The surface this nanobody covers is a helix studded with acidic and aliphatic side chains, together with a neighbouring strand and loops. It belongs to a DUF5615 domain-containing protein from Nocardioidaceae.

The target sequence is: MFDVVDTRSLGLQRADDEEIVDVAAEENRTIVSADTDFGTILATRQAQKPSFVLLRRTQGLSPETIAAVLASNLPACAVELHEGAVVVISDEVVRVRSLPIALSTPSS

The starting nanobody is: QVQLVESGGGLVQTGGSLRLSCAASGRYIKLYSFGWFRQAPGKEREFVSSINAGGGTPFYANSVKGRFTISRDNAKNTVYLQMNSLKAEDTAVYYCAATFAGYYGGTNPNYYAYWGQGTQVTVSS

Structure prediction before any mutation:
Amino acid sequence: MFDVVDTRSLGLQRADDEEIVDVAAEENRTIVSADTDFGTILATRQAQKPSFVLLRRTQGLSPETIAAVLASNLPACAVELHEGAVVVISDEVVRVRSLPIALSTPSS
Amino acid sequence: QVQLVESGGGLVQTGGSLRLSCAASGRYIKLYSFGWFRQAPGKEREFVSSINAGGGTPFYANSVKGRFTISRDNAKNTVYLQMNSLKAEDTAVYYCAATFAGYYGGTNPNYYAYWGQGTQVTVSS
Repeated sequence: MFDVVDTRSLGLQRADDEEIVDVAAEENRTIVSADTDFGTILATRQAQKPSFVLLRRTQGLSPETIAAVLASNLPACAVELHEGAVVVISDEVVRVRSLPIALSTPSS
Repeated sequence: QVQLVESGGGLVQTGGSLRLSCAASGRYIKLYSFGWFRQAPGKEREFVSSINAGGGTPFYANSVKGRFTISRDNAKNTVYLQMNSLKAEDTAVYYCAATFAGYYGGTNPNYYAYWGQGTQVTVSS
């Protein structure tokens, strides 16, 4: 249903984040990552796409557990993710913000 | 946005080898994951092998493990499938596919957005 791009598993350098944002927007894909840099790029550009799912407090969780969290939560956000949103998943809390977002948001 | 062209198919005897190539064109090809699929007459398209973006973790169908090797050369935007110890059941049209997704679920052809025209591999006894 949703494609997941985990930039740390790809071994990409920080400069590649801008390229990942470009391609995800062009391909109409949602970025899923624990890396807040994607939120910063989206805010700096005042971008309306791609959508970004930020995983918070997932350190130590198995890949299977993370996949289950995504499968349980992303369908409820499908319209927002299609239209352009940042979704923050932290423990059992899900927050949704429409793109574009402001730079001043802290990463917690 | 991505175009894929396969080459290297042909006729080979059982036990022989072939190397398939998939030339990709488009922007940021290094960020795409690639898969090889095959389809024999009267059968559904089946997963053969995949390689993720970013220097690439390979994954193989059980039927080809140990005989086939996938690799990619990002400088040439080309993906390869080295096929050794070929068997009659390897006879099929082989397709290269690409997607902007690094996720493990790359064995499902529906997750691939871009496809080549296919190249015929025929293994004769």

Every structure and binding effect here is computed, and none is measured. Residues are numbered sequentially along each chain, not by an antibody scheme.

At the start, two of the binder's three variable loops do most of the work. In CDR1, Tyr28, Leu31 and Tyr32 gather around target Val23, while Arg27 and Lys30 pair with target acids. In CDR3, Phe100 lies between the helix and target Val5, and Tyr114 hydrogen-bonds to target Glu27. Each variant is made from the running best and compared with it.

What does Lys30Tyr + Tyr103Ile + Ala113Lys do to this interface? Computed binding goes up, and all three edits are kept. In CDR1, Lys30's salt bridges to target Asp16 and Glu19 give way to a tyrosine that rests against target Ala15 and Glu19 and hydrogen-bonds to the latter. In CDR3, Lys113 makes a salt bridge to target Glu27 where alanine had no lasting contact, while position 103 stays marginal. Either new interaction could account for the gain.

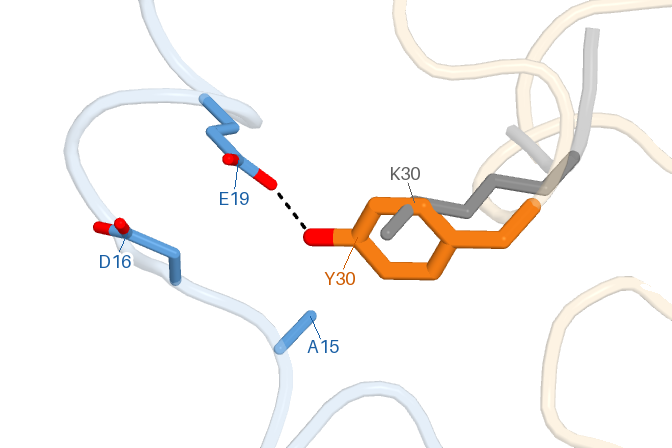
Lys30Tyr is shown with target Ala15, Asp16 and Glu19, with the old side chain gray, the new one orange and target residues blue. Here and below, any dashes link polar atoms that lie close in one sampled model; a bond that most other predictions lack is treated as absent in the text.

How does Tyr28Leu + Tyr30Gly + Lys113Arg compare? It is far less likely to bind, by the model, and has no reliable placement on the target. In the running best, Tyr28 covers target Glu19, Asp22 and Val23 and hydrogen-bonds to Asp22. Arginine preserves the charge at 113, so the likelier cause is the loss of two CDR1 tyrosines, each offering a broad ring and a hydroxyl.

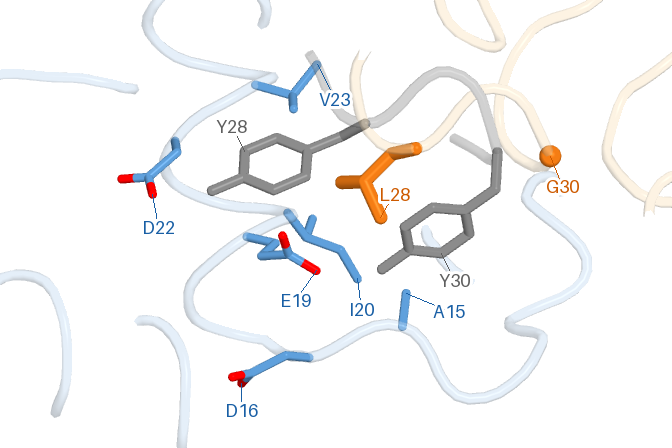
Tyr28Leu + Tyr30Gly appears with target Ala15, Asp16, Glu19, Ile20, Asp22 and Val23.

What comes of Pro58Thr, in CDR2? It is predicted to strengthen binding and is carried forward. Neither residue holds a target contact, but binder Ala53 now meets target Leu10 through packing and a backbone hydrogen bond, and binder Tyr30 reaches target Leu12. Removing a rigid proline may let the loop settle closer.

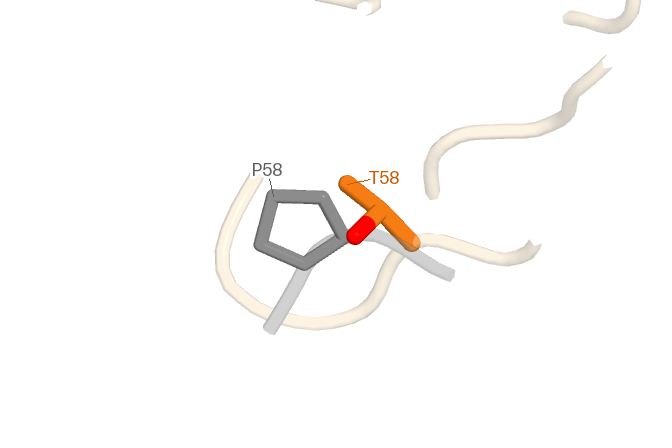
Pro58Thr is shown with no target residue near enough to draw.

Where does Phe34Met + Gly102Asn + Gly106Leu lead? The edits are expected to help, and they join the running best. In CDR3, Gly102 only grazes target Val5 and Ser9, whereas the amide of Asn102 can hydrogen-bond to Ser9. Binder Tyr104 loses its contact with that serine. Positions 34 in CDR1 and 106 in CDR3 stay off the target, though indirect effects cannot be excluded.

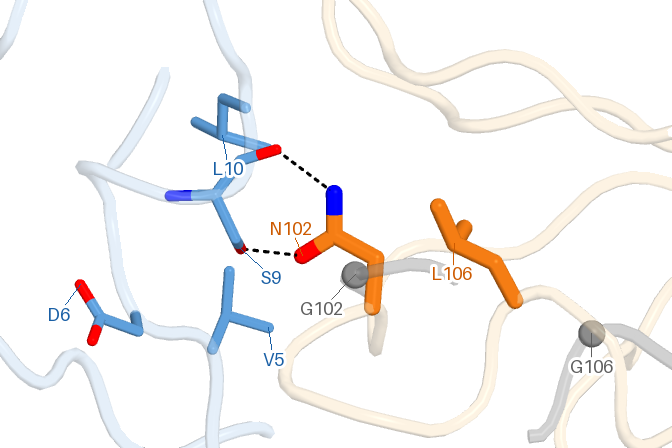
Gly102Asn + Gly106Leu is drawn with target Val5, Asp6, Ser9 and Leu10.

What about Asn52Ile + Asn102Asp + Ile103Ser? Computed binding goes down, so the running best stands. In CDR2, Asn52 hydrogen-bonds to the backbone of target Ser9 and Leu10, while isoleucine, lacking a polar group, merely leans on Leu10. Binder Asp102 and Ser103 hold no contact, and Ala53 shifts from target Leu10 and Leu12 to Gly11. The lost hydrogen bonds are a plausible cause.

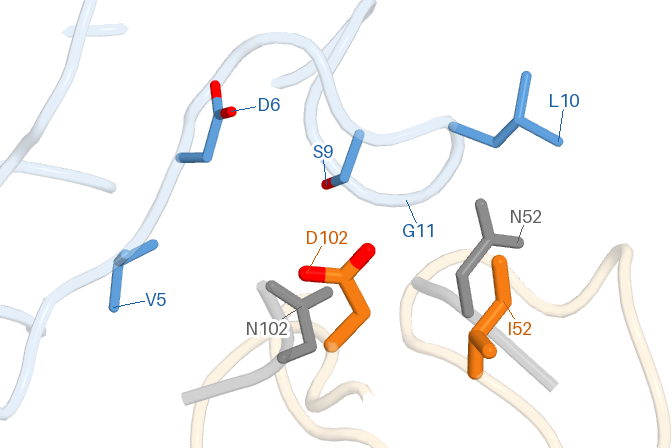
Asn52Ile + Asn102Asp appears with target Val5, Asp6, Ser9, Leu10 and Gly11.

How does Thr99Gln, in CDR3, fare? It is predicted to weaken binding greatly and is dropped. Thr99 only brushes target Arg29, and glutamine makes no lasting contact. Binder Asn102 loses its hydrogen bond to target Ser9, but these small changes do not explain so large an effect.

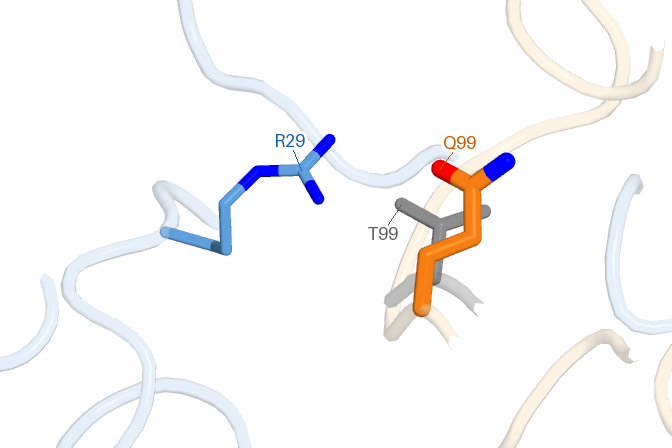
Thr99Gln is shown beside target Arg29.

What happens with Tyr28Trp + Leu31Gln + Phe100Trp? Computed binding falls steeply, and no dependable complex emerges. In the running best, Leu31 sits against target Glu19, Ile20 and Val23, and Phe100 spans target Val5, Val23, Ala24, Glu27 and Arg29. A polar amide and two larger rings may fit this greasy patch poorly, but their effects cannot be separated. None is kept.

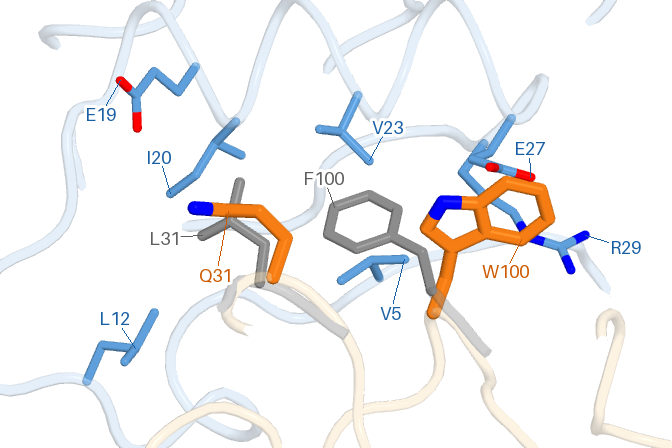
Leu31Gln + Phe100Trp is overlaid on the earlier pose, with target Val5, Leu12, Glu19, Ile20, Val23, Glu27 and Arg29.

And Tyr28Trp + Leu31Ala + Ala101Asn? This variant is expected to hurt badly, cannot be placed with confidence and is discarded. Alanine probably cannot reach the helix as binder Leu31 does. Tryptophan also lacks Tyr28's hydroxyl, and asparagine adds bulk in CDR3 where Ala101 skims target Val5 and Arg29, so any of the three could contribute.

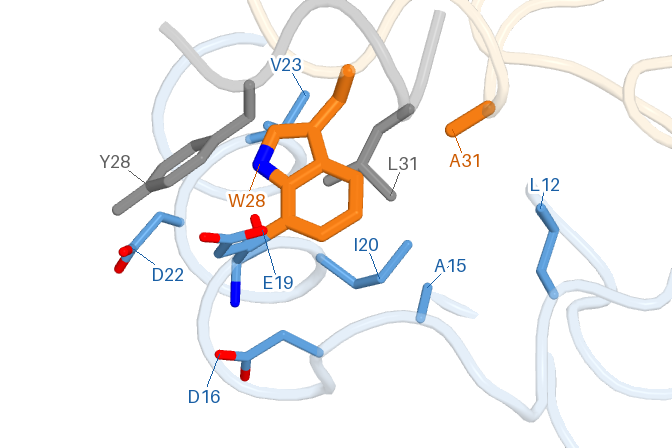
Tyr28Trp + Leu31Ala is drawn with target Leu12, Ala15, Asp16, Glu19, Ile20, Asp22 and Val23.

What is the effect of Arg27Ile, in CDR1? The model makes it much less likely to bind and finds no convincing bound arrangement, so arginine stays. Arg27 forms a salt bridge with target Glu26, which a short, uncharged side chain cannot replace. Because the edit comes alone, it suggests that a long, positive side chain matters beside this acidic helix.

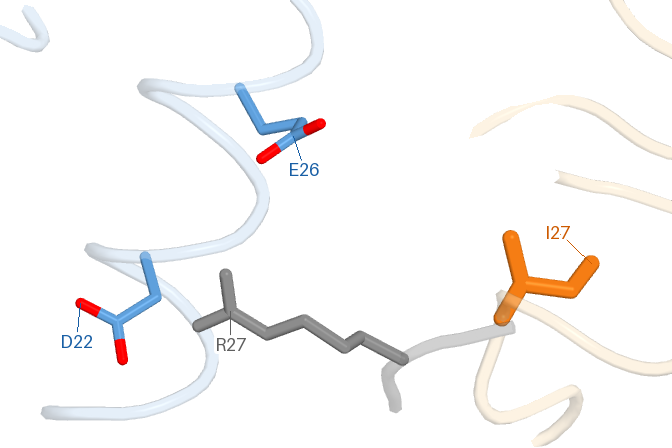
Arg27Ile is overlaid on the earlier pose, with target Asp22 and Glu26.

How does the interface respond to Tyr114Leu, in CDR3? Computed binding drops sharply, the binder's placement becomes uncertain, and the edit is left behind. Tyr114 both lies against target Glu27 and hydrogen-bonds to it. Leucine has neither the flat ring nor the hydroxyl, so hydrophobicity alone seems insufficient here.

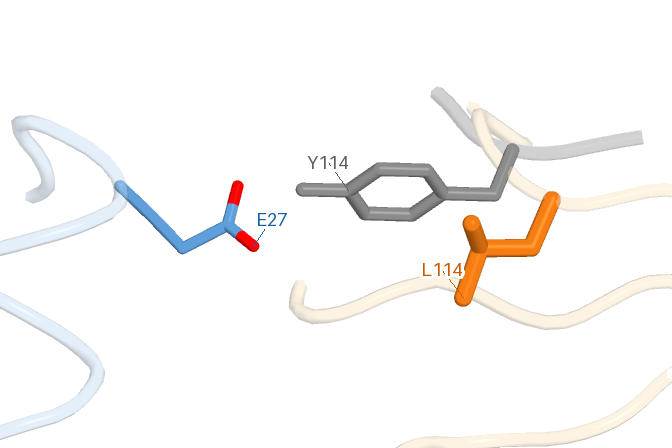
Tyr114Leu is shown beside target Glu27.

What does Gly54Ala + Asn102His + Tyr111Arg bring? It is predicted to weaken binding severely and is not kept. In CDR2, Gly54 shares a backbone hydrogen bond with target Leu10, while alanine instead touches target Gly11. His102 loses the hydrogen bond to target Ser9, and position 111 in CDR3 stays clear of the target. Binder Tyr30 and Asn52 also lose bonds to the target backbone. One reading is that the added methyl displaces a closely fitted CDR2, although that edit is not isolated.

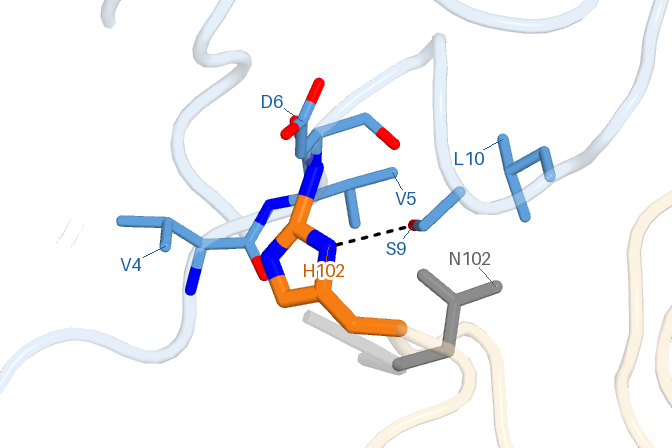
Asn102His appears with target Val4, Val5, Asp6, Ser9 and Leu10.

What follows from Ala53Thr, in CDR2? It is expected to hurt greatly, so alanine remains. Ala53 nestles against target Leu10 and Leu12, whereas threonine hardly reaches Leu10. Binder Asn52 loses its bond to the backbone of target Ser9, and binder Tyr30 rearranges its contacts. A branched, polar side chain probably fits poorly against these leucines.

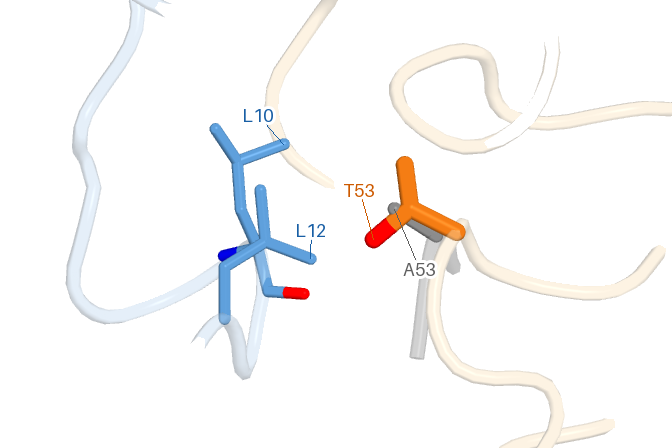
Ala53Thr is drawn with target Leu10 and Leu12.

How about Gly56Asp, in the same loop? The variant is more likely to bind, by the model, and becomes the running best. Asp56 lightly touches target Gly11, where glycine had no stable contact. Binder Ile103 now settles against target Ser9 as Asn102 loses its hydrogen bond there, so that bond appears dispensable. The contacts offer no clear reason for the gain.

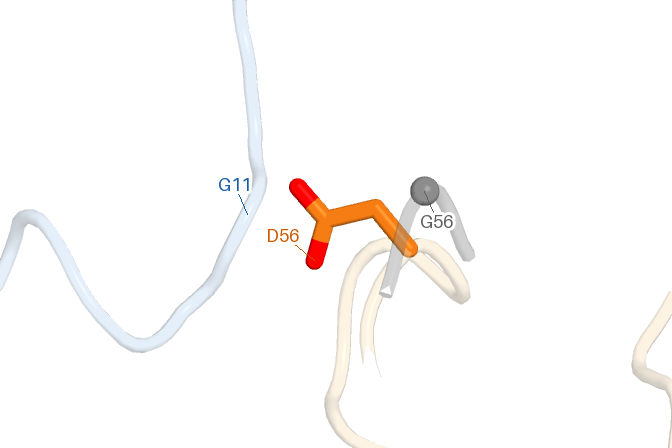
Gly56Asp is shown beside target Gly11.

What does Phe100Met do in CDR3? Computed binding goes far down, and phenylalanine is retained. Methionine keeps target Val5 and Val23 and adds Ile20, but gives up Ala24, Glu27 and Arg29, including the backbone hydrogen bond to Arg29. New contacts from binder Thr99, Tyr104 and Lys113 do not compensate. A flexible chain apparently cannot cover this patch as the flat ring does.

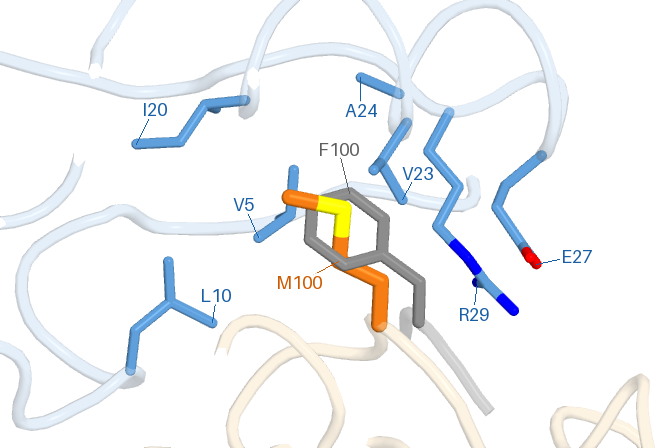
Phe100Met appears with target Val5, Leu10, Ile20, Val23, Ala24, Glu27 and Arg29.

How does Tyr104Asp, also in CDR3, turn out? Computed binding is about the same, and the running best keeps its tyrosine. Tyr104 has no persistent contact, and aspartate just grazes target Met1. Binder Phe100 and Asn102 gain contacts while Asn52 loses a hydrogen bond, which suggests a tolerant position at the rim.

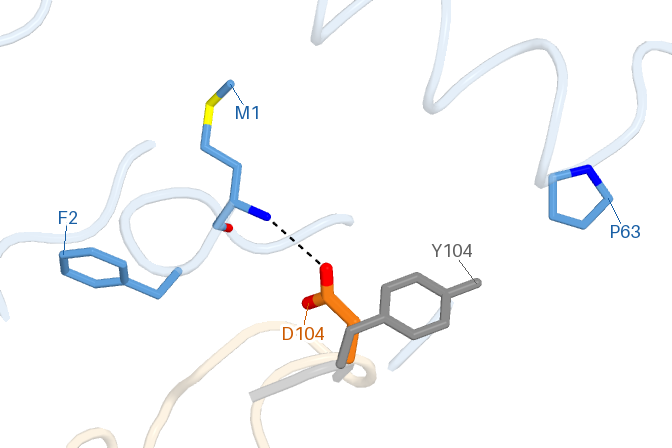
Tyr104Asp is drawn with target Met1, Phe2 and Pro63.

What results from Phe100Ile? It is predicted to weaken binding by a wide margin and is set aside. Of the ring's target partners, isoleucine keeps only Val5 and Val23. Binder Leu31 also leaves target Val23, and the salt bridges from binder Arg27 and Lys113 break. As with methionine, being hydrophobic seems no substitute for phenylalanine's shape.

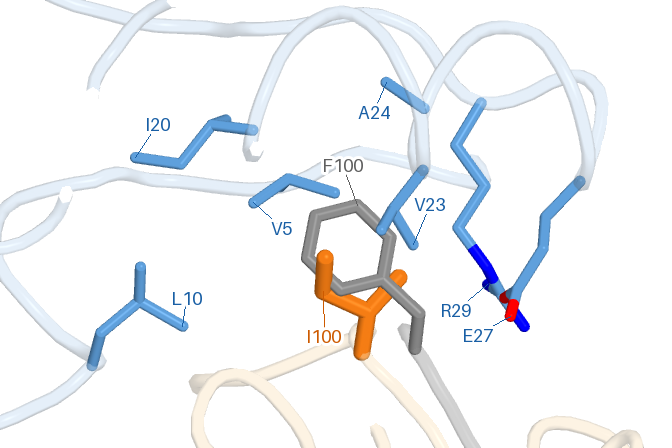
Phe100Ile is shown with target Val5, Leu10, Ile20, Val23, Ala24, Glu27 and Arg29.

Where does Leu31Trp + Gly105Arg + Tyr111Phe leave the design? It is far less likely to bind, by the model, with no trustworthy pose, so the edits are dropped. In the running best's CDR3, Gly105 is off the target and Tyr111 only brushes target Arg29. Suspicion therefore falls on tryptophan, which may be too large for Leu31's place against the helix, though the loop edits could also matter.

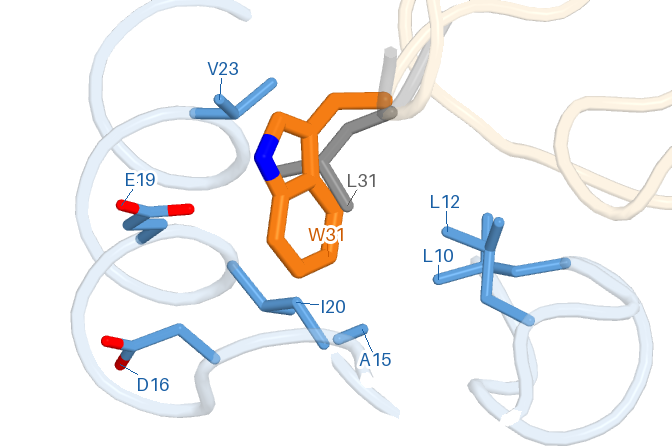
Leu31Trp is overlaid on the earlier pose, with target Leu10, Leu12, Ala15, Asp16, Glu19, Ile20 and Val23.

What of Tyr28Asn + Gly54Ala + Tyr111Phe? The combination is expected to hurt severely, yields no well-defined complex and is not adopted. Asparagine is probably too small to replace Tyr28 across target Glu19, Asp22 and Val23, and Ala54 may disturb the backbone bond to target Leu10. No single edit can be assigned the loss.

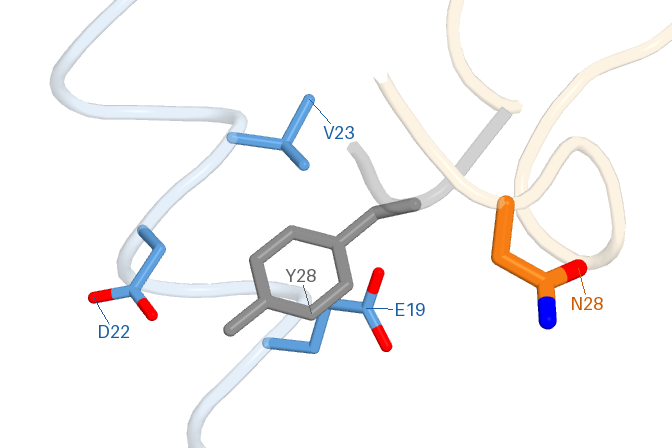
Tyr28Asn appears with target Glu19, Asp22 and Val23.

How does Ala101Ile + Gly105Asp + Tyr111Ser, all in CDR3, perform? Computed binding falls a long way, leaving the running best unchanged. Ile101 presses against target Asp3 and Arg29, where alanine only skimmed the surface, while Asp105 and Ser111 hold no contact. Binder Arg27 regains target Glu26, but Asn52 loses its bond to the backbone of target Ser9. These changes do not account for the size of the drop.

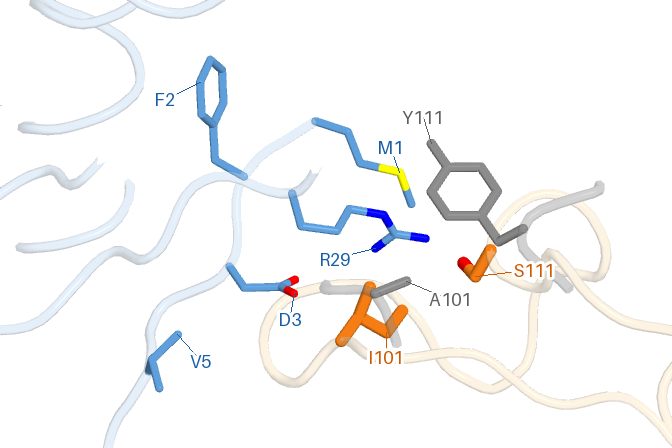
Ala101Ile + Tyr111Ser is drawn with target Met1, Phe2, Asp3, Val5 and Arg29.

The best design overall carries Lys30Tyr + Phe34Met + Gly56Asp + Pro58Thr + Gly102Asn + Tyr103Ile + Gly106Leu + Ala113Lys. By the model, it is far more likely to bind than the start, and its interface is predicted with confidence.

Its sequence is: QVQLVESGGGLVQTGGSLRLSCAASGRYIYLYSMGWFRQAPGKEREFVSSINAGGDTTFYANSVKGRFTISRDNAKNTVYLQMNSLKAEDTAVYYCAATFANIYGLTNPNYYKYWGQGTQVTVSS

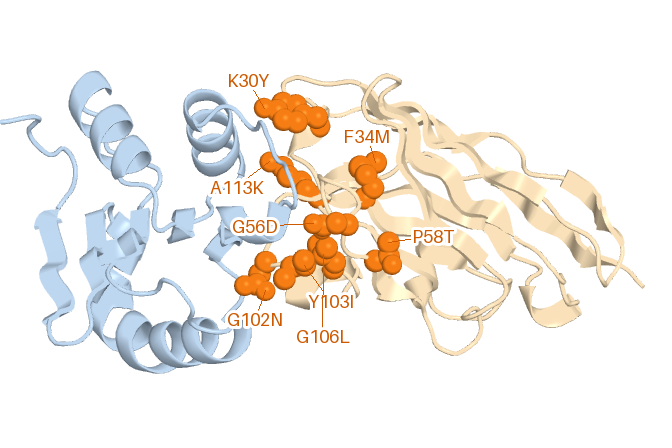
The final complex shows the target in pale blue and the binder in pale orange, with side chains that differ from the start as orange spheres.

The predictions favor a binder that covers the hydrophobic patch around target Val23 with phenylalanine at 100 and leucine at 31, and meets the surrounding acids with tyrosines and positive charges. Binder tyrosines at 28, 30, 32 and 114 combine packing with hydrogen bonds to target Glu19, Asp22 and Glu27. Binder Arg27 pairs with target Glu26 or, in the final design, Asp22, and binder Lys113 pairs with target Glu27. In CDR2, the predictions favor a hydrogen-bonding Asn52 and small residues at 53 and 54, fitted closely to the target stretch from Ser9 to Leu12, with threonine at 58 and aspartate at 56 nearby.

Single edits give the clearest guidance on what to avoid for predicted binding: non-aromatic replacements for binder Phe100 or Tyr114, a hydrophobic replacement for Arg27, threonine at 53 and glutamine at 99. Combined edits suggest, less firmly, keeping the CDR1 tyrosines, Leu31 and Gly54 as they are.